The starting design was an 85-residue minibinder that laid its first strand along a loop of Legionella uroporphyrin-III C-methyltransferase, with its first helix resting alongside. All structures here were generated by a model, and the effects on binding were predicted from those interfaces rather than measured.

Target: MRNIQLCRVYEPPSSKKGVWLLVDRLWPRGLKKEALAFDVWLKDIAPSPSLRTWFNHDPDKWVEFADKYINELKDKSELITHILEKAQNSDLVLFYAAKDKQHNHARVLKAVLESWPKRPEFKE

Starting binder: MRLTRAEREREEEELRRLALEAYDRLKPYADKIVSFIEAERPKGGRLLVYIVVLFRGRRYRFKLRSEEDLERAVREIEEEIRRAQ

Predicted starting complex, target first:
Amino acid sequence: MRNIQLCRVYEPPSSKKGVWLLVDRLWPRGLKKEALAFDVWLKDIAPSPSLRTWFNHDPDKWVEFADKYINELKDKSELITHILEKAQNSDLVLFYAAKDKQHNHARVLKAVLESWPKRPEFKE
Amino acid sequence: MRLTRAEREREEEELRRLALEAYDRLKPYADKIVSFIEAERPKGGRLLVYIVVLFRGRRYRFKLRSEEDLERAVREIEEEIRRAQ
């Protein structure tokens, strides 16, 4: 199995290893030169604007957010398959901007990628 | 002559703007295609940006340096969609 790492865009690794994917809908503001090392920007893999607005970083909505986002990802199999093809011989690093390292969409996306095509056992 | 830091930053912002525009121009076809952005920085070189389109199991990759490049890419994708109908 490929290793999939999560990394906040403002705290990049000291060296670039693996395939670096930006998985936010918006380009993160205030990035320095390190932001230019992304290999792929996957704007459309991010949660829909309506789901993002509904979630609004509310920890009480986290479990329902994860379930809804997994449902959205079921409709993006072509994009997910492409991501997994890139990872055949390389580790992946999923970059996200959100401040909450526990309750963010990249954690959900990681679980989906690791279990694909099976629905992940995402409990928290 | 090499670009200064400020010139490099301006060029890269323009490339990001083109990437966003590519997404916008291809949005009407979102029910038929998948699109995303790839980027490369050749050793010591300038940033290269590509719009990638997946359509009917085929992969199309277009370098974006200008509005003209973007227009060409969109026109080619529209033609591929038309041929498939």

Binder I37 and A39 made backbone hydrogen bonds with target W41 and D39. On the same strand, F36 sat among target V40, L42, L79 and H82, and E38 paired with target K86. From the helix, R16 met target W27, while L20 and Y23 covered target W41. Each step was judged against the reference, the best design up to that point.

The first swap, L20F, replaced the helix leucine lying against target W41. Computed binding went down. The phenylalanine still reached W41, but binder Y23 no longer rested on that tryptophan, suggesting that the ring crowded its neighbour.

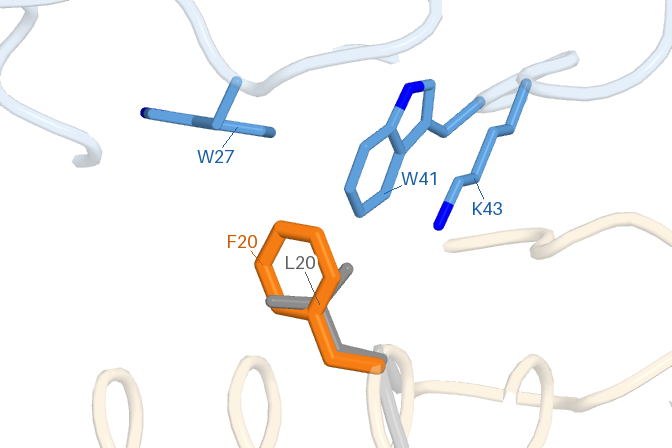
L20F beside target W27, W41 and K43, with the old side chain gray, the new one orange and target residues blue. Here and below, any dashes link polar atoms that lie close in one sampled model; the description keeps to bonds found in a majority of the models.

R41L changed a binder loop arginine that had no lasting contact with the target. The variant was expected to be a weaker binder. Leucine found no partner either, so the contacts did not explain the loss.

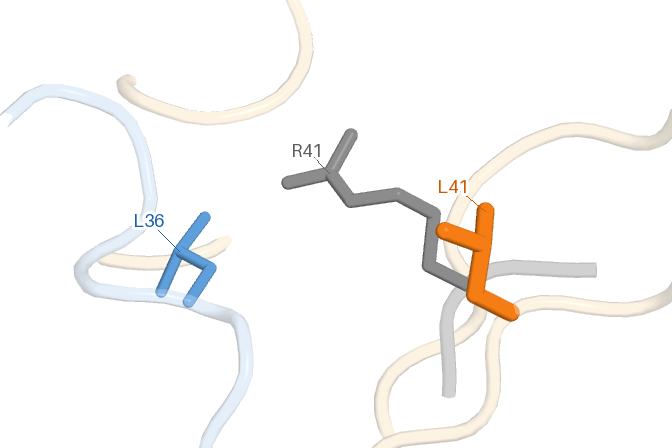
R41L, shown with target L36.

Y23K replaced the helix tyrosine that leaned on target W41 and K43 and hydrogen-bonded to their backbones. Computed binding fell sharply, and the binder could no longer be placed reliably. Lysine probably lacked the flat surface needed here, and it would also have brought a positive charge near target K43.

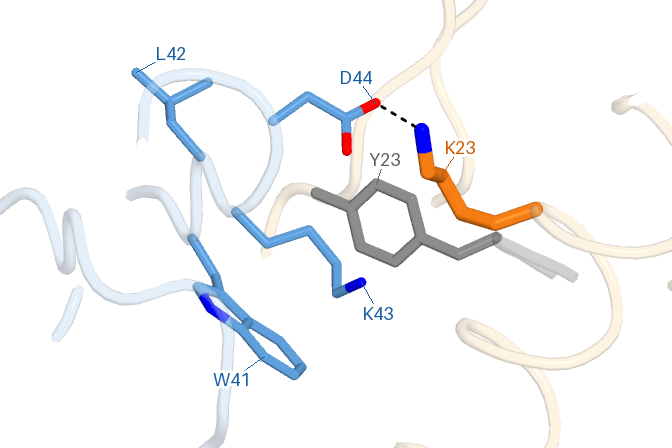
Y23K beside target W41, L42, K43 and D44.

Next came F36W, at the strand position nestled among target V40, L42, L79 and H82. Computed binding went up, and this became the reference. Tryptophan kept those partners and added a hydrogen bond to H82, although binder Y23 lost its bonds to the target backbone. The larger ring may have filled this mostly hydrophobic patch more fully.

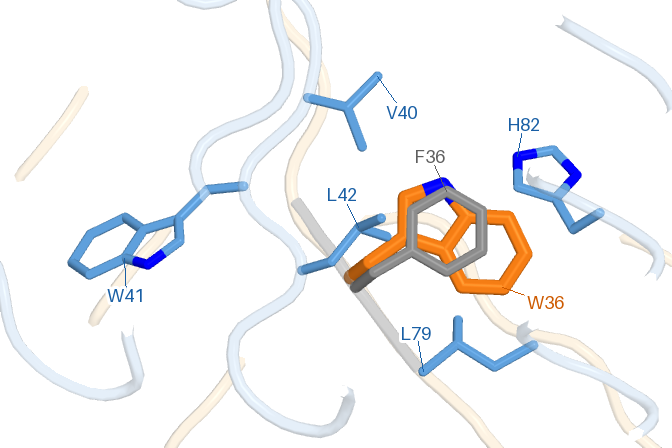
F36W among target V40, L42, L79 and H82.

V34F enlarged a nearby strand valine that touched target L79. A weaker binder was predicted. The phenylalanine spread across target K76, E78 and L79, but its added partners were charged, and perhaps made poor company for a bulky nonpolar ring.

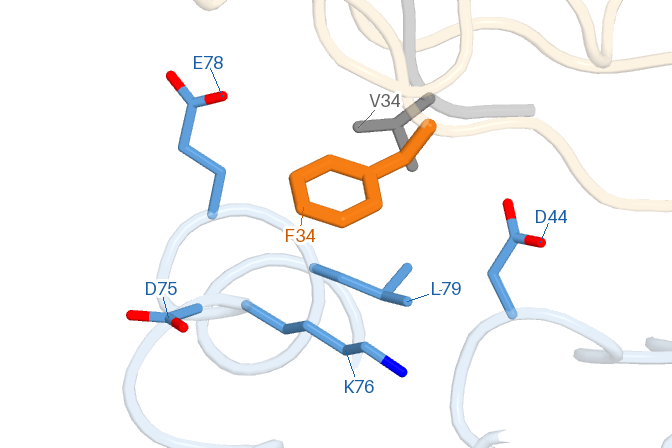
V34F near target K76, E78 and L79.

L20W put a tryptophan where the helix leucine met target W41. Computed binding dropped steeply, with no trustworthy arrangement of the complex. Taken with L20F, this suggested that the site had little room for an aromatic side chain.

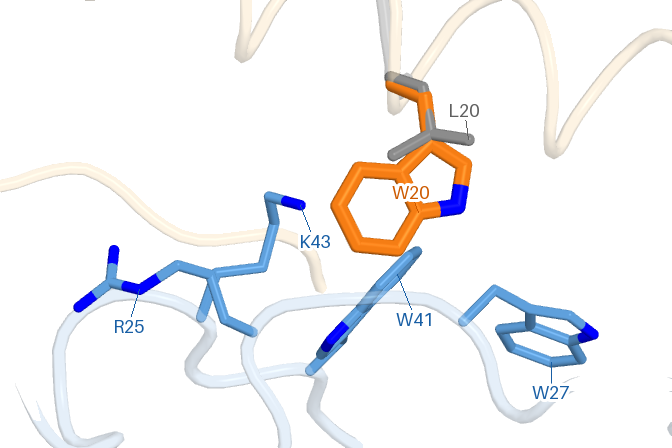
L20W laid onto the earlier design's pose, with target R25, W27, W41 and K43.

L20E gave the same position, still against target W41, an acidic side chain. This variant was expected to be a stronger binder and was carried forward. Glutamate kept the W41 contact, binder A19 joined it there, and binder Y23 regained its hydrogen bond to the W41 backbone. A slim, flexible chain plausibly fitted where rings had not, with its charge suited to nearby target K43.

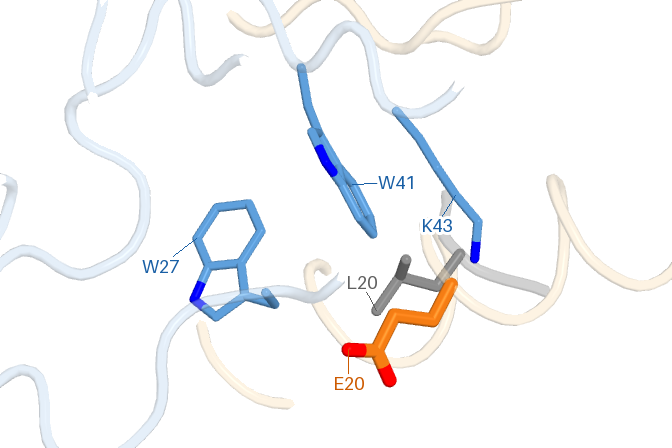
L20E beside target W27, W41 and K43.

E9I+R16D altered two helix residues: E9 grazed target K33, and R16 lay against target W27 and L36. Computed binding went down a long way. Isoleucine held no stable contact, aspartate only brushed target W27 and R29, and binder W36 lost its hydrogen bond to target H82. Losing arginine's reach was a plausible cause, though the two swaps could not be separated.

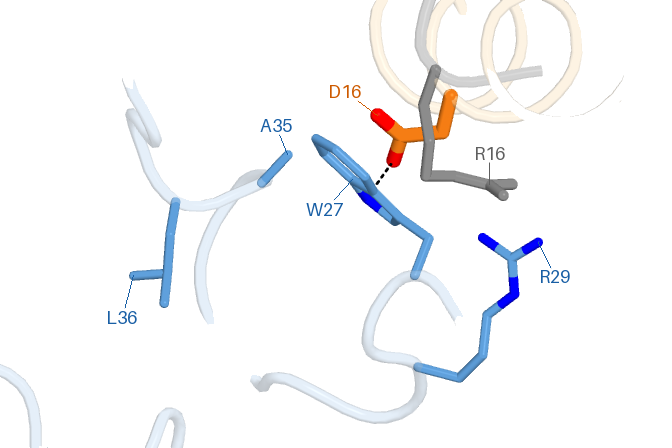
R16D with target W27, R29, A35 and L36.

In E12A+R59E, the helix glutamate had just skimmed target L36, while the arginine, on the third strand, had hydrogen-bonded to target H82. The pair raised computed binding, and both swaps entered the reference. A12 settled against target K33, and E59 kept the H82 bond while forming a salt bridge with target K86. Binder R8 also gained a salt bridge to target E34. Better charge matching and a closer-fitting helix could each have contributed.

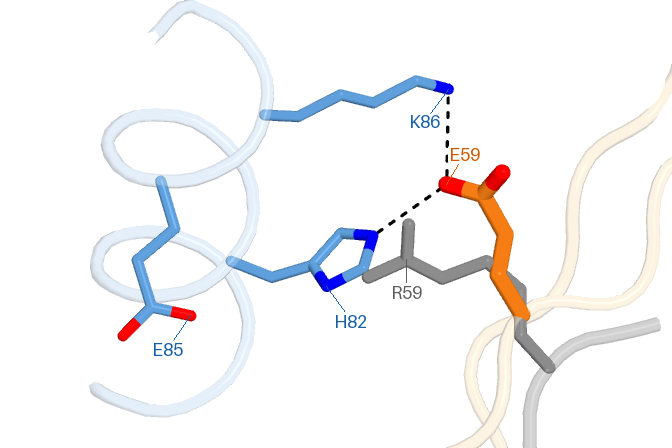
R59E beside target H82, E85 and K86.

R16L+V34Y replaced the arginine now lying across target W27, K33 and W41, together with the valine on target L79. The result was expected to be a much weaker binder. The pose moved: L16 did not reach target W27, Y34 hydrogen-bonded to target E78 and the backbone of D75, and binder R8 lost its bridge to target E34. Either swap might have pulled the helix out of place.

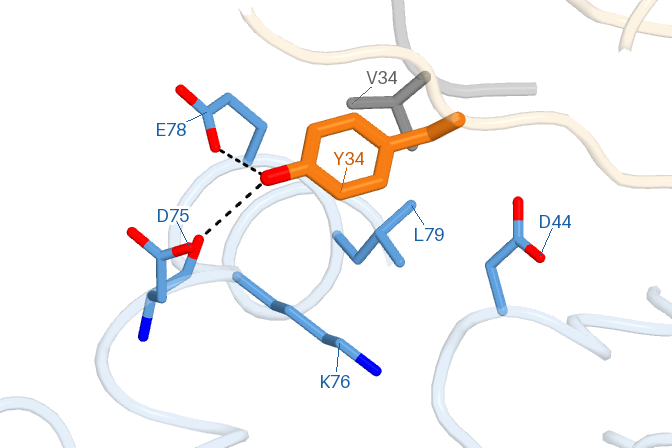
V34Y near target D75, K76, E78 and L79.

E38N+R41I removed two binder charges. E38 had touched target V40 and paired with K86, and the loop's R41 by now formed a salt bridge with target E34. Computed binding went down heavily, and no dependable pose emerged. Giving up those charge pairs was the likely cost, with each swap's share unknown.

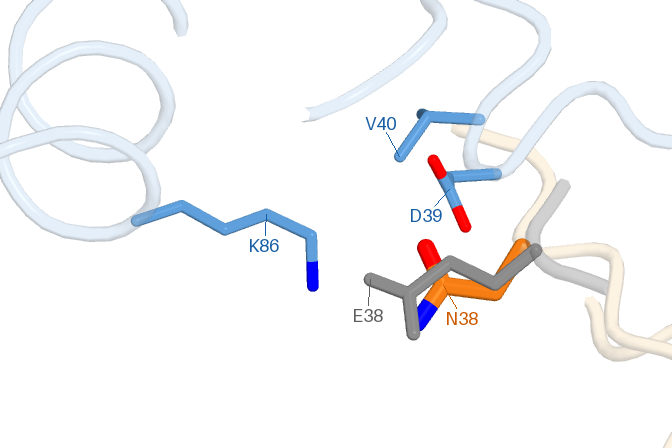
E38N with target D39, V40 and K86.

W36F restored the original phenylalanine where tryptophan was touching target V40, L42, L79, H82 and I83. Computed binding was essentially unchanged, and the reference kept W36. The smaller ring held all those partners except I83, while binder V34 picked up target E78. Tryptophan no longer had its H82 hydrogen bond in this reference, which may be why its earlier advantage had faded.

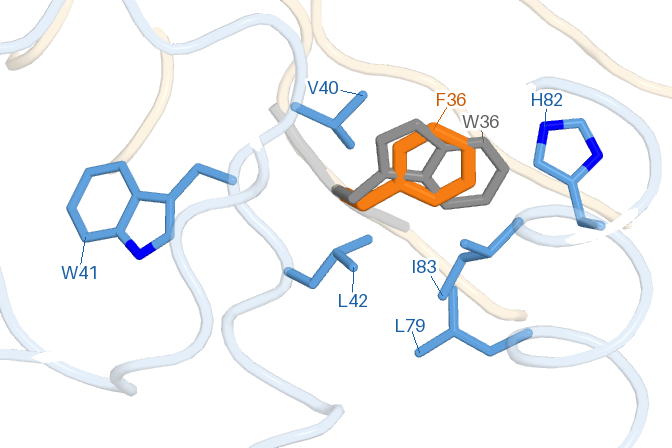
W36F among target V40, L42, L79, H82 and I83.

V34F was then tried in the newer reference, where valine still rested on target L79. It lowered computed binding. The ring contacted target E78 and L79, and the binder shifted, parting R8 from target E34 and A12 from target K33. Bulk on this part of the strand seemed to disturb the seating of the helix.

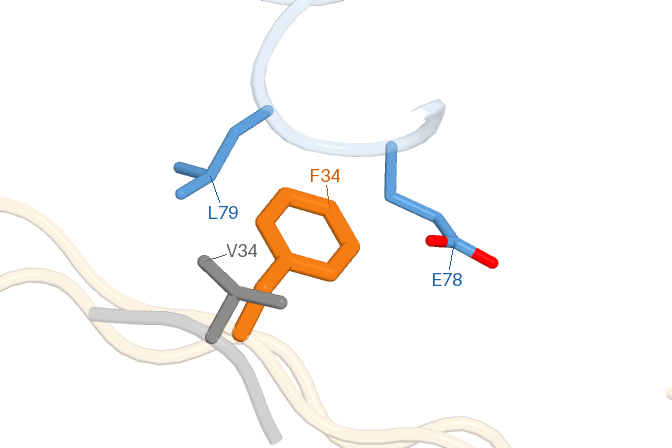
V34F against target E78 and L79.

R8A trimmed away the helix arginine that formed a salt bridge with target E34. A far weaker binder was predicted. The complex rearranged, with A8 against target L36 and binder E9 paired with target R29, while binder R16 left target W27. The long, charged side chain had probably helped hold the helix in register.

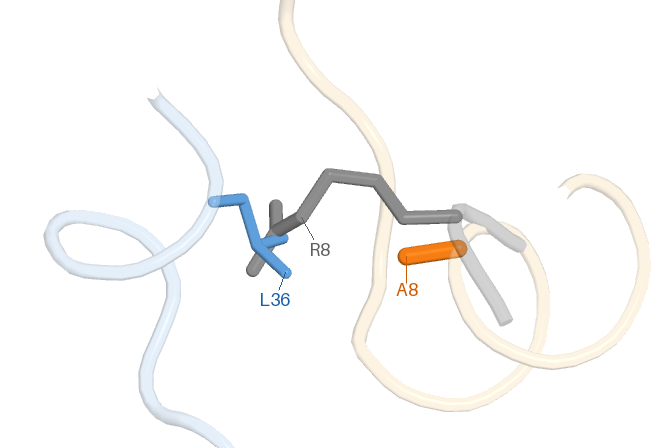
R8A with target L36, the old binder laid onto the new pose.

R16E reversed the charge of a residue that touched target W27 and W41 and sat close to the similarly charged K33. Computed binding went down. Glutamate retained only W27, and binder E20 lost a salt bridge it had acquired with target K43. Arginine's broad contact with the tryptophans apparently outweighed any repulsion from the lysine.

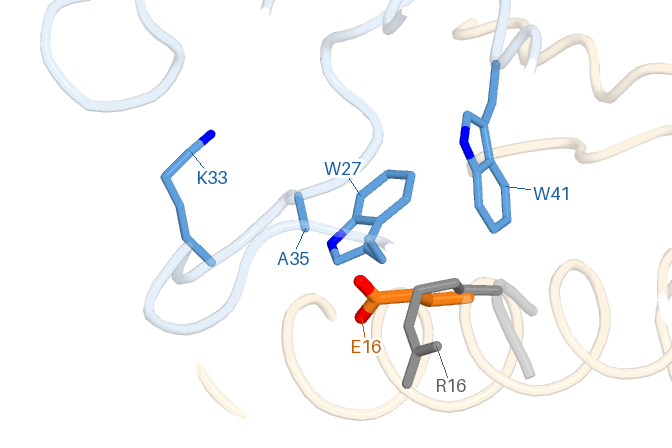
R16E beside target W27, K33, A35 and W41.

W36V placed a small branched residue in the patch formed by target V40, L42, L79, H82 and I83. The variant was expected to bind more weakly. Valine reached only L42 and H82, so hydrophobic character without the breadth of a ring appeared insufficient.

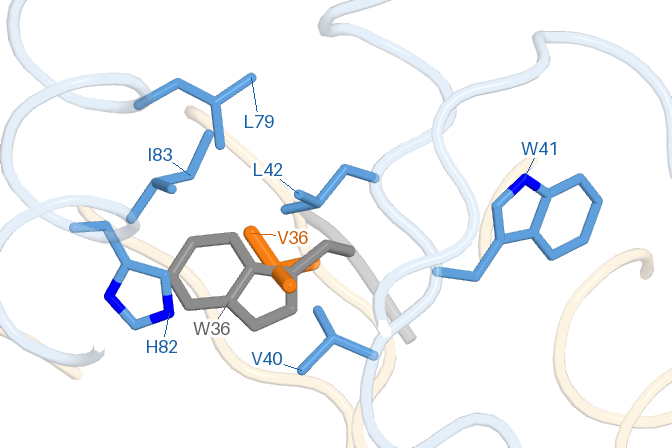
W36V among target V40, L42, L79, H82 and I83.

A12Q+L54S changed the helix alanine against target K33 and the second-strand leucine against target E78 and H82. Computed binding declined. Q12 contacted target E34, which binder R8 let go, and S54 traded leucine's packing for a hydrogen bond to target E78. Glutamine may have displaced R8, or serine may have left too much surface uncovered; this step could not distinguish the two.

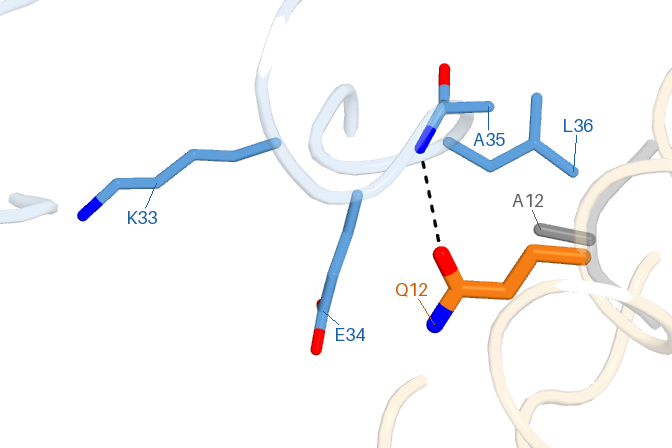
A12Q near target K33, E34, A35 and L36.

I37Y replaced the strand isoleucine that held target W41 through both backbone and side chain. Computed binding went down markedly. Tyrosine preserved both interactions, but binder A12 and R16 came away from target K33. The ring may have nudged the helix, though the contacts did not account for so large a loss.

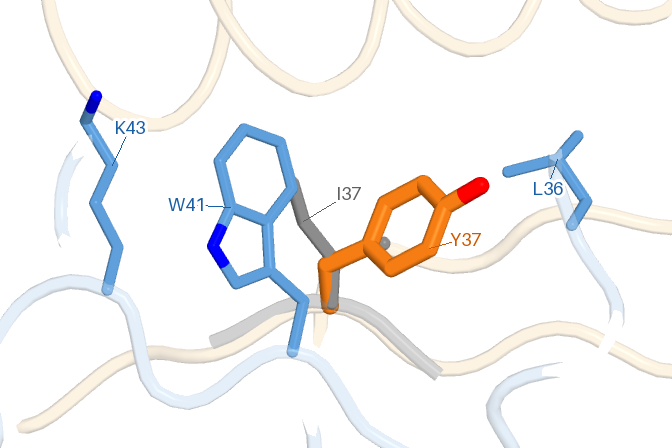
I37Y beside target L36, W41 and K43.

The best design overall carried E12A+L20E+F36W+R59E. Its interface was modelled with confidence, and it was expected to be a much stronger binder than the start.

Final binder: MRLTRAEREREAEELRRLAEEAYDRLKPYADKIVSWIEAERPKGGRLLVYIVVLFRGREYRFKLRSEEDLERAVREIEEEIRRAQ

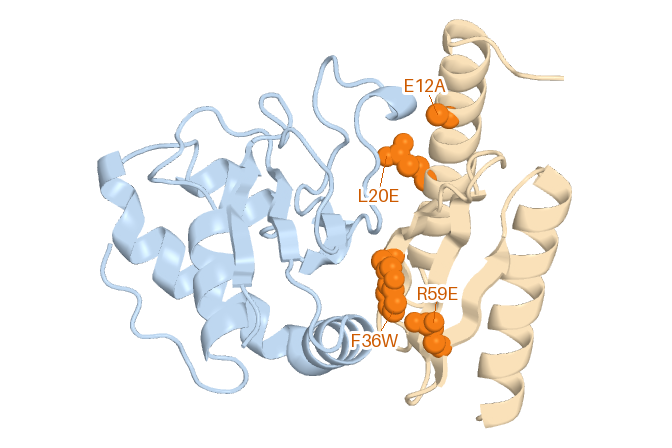
The whole final complex, with the target pale blue, the binder pale orange and the side chains that differ from the start as orange spheres.

The predictions favored a binder strand paired through I37 and A39 with the backbone of target W41 and D39, and an aromatic ring at binder position 36 covering target V40, L42, L79 and H82. Tryptophan served there, as did phenylalanine in the final background, while valine fell short. On the binder helix they favored a long arginine at 16, glutamate at 20 and tyrosine at 23, spread over target W27, W41 and K43. Around this core they preferred complementary charges: binder R8 and R41 toward target E34, binder E20 toward target K43, and binder E38 and E59 toward target K86. The support for E38 and E59, as for the binder's small A12 and nonpolar L54, came only from paired swaps.

The predictions disfavored aromatic bulk at binder positions 20, 34 and 37, lysine at 23, and shorter replacements for the arginines at 8 and 16. A side chain that touched more of the target, as phenylalanine did at 34, could still lower computed binding.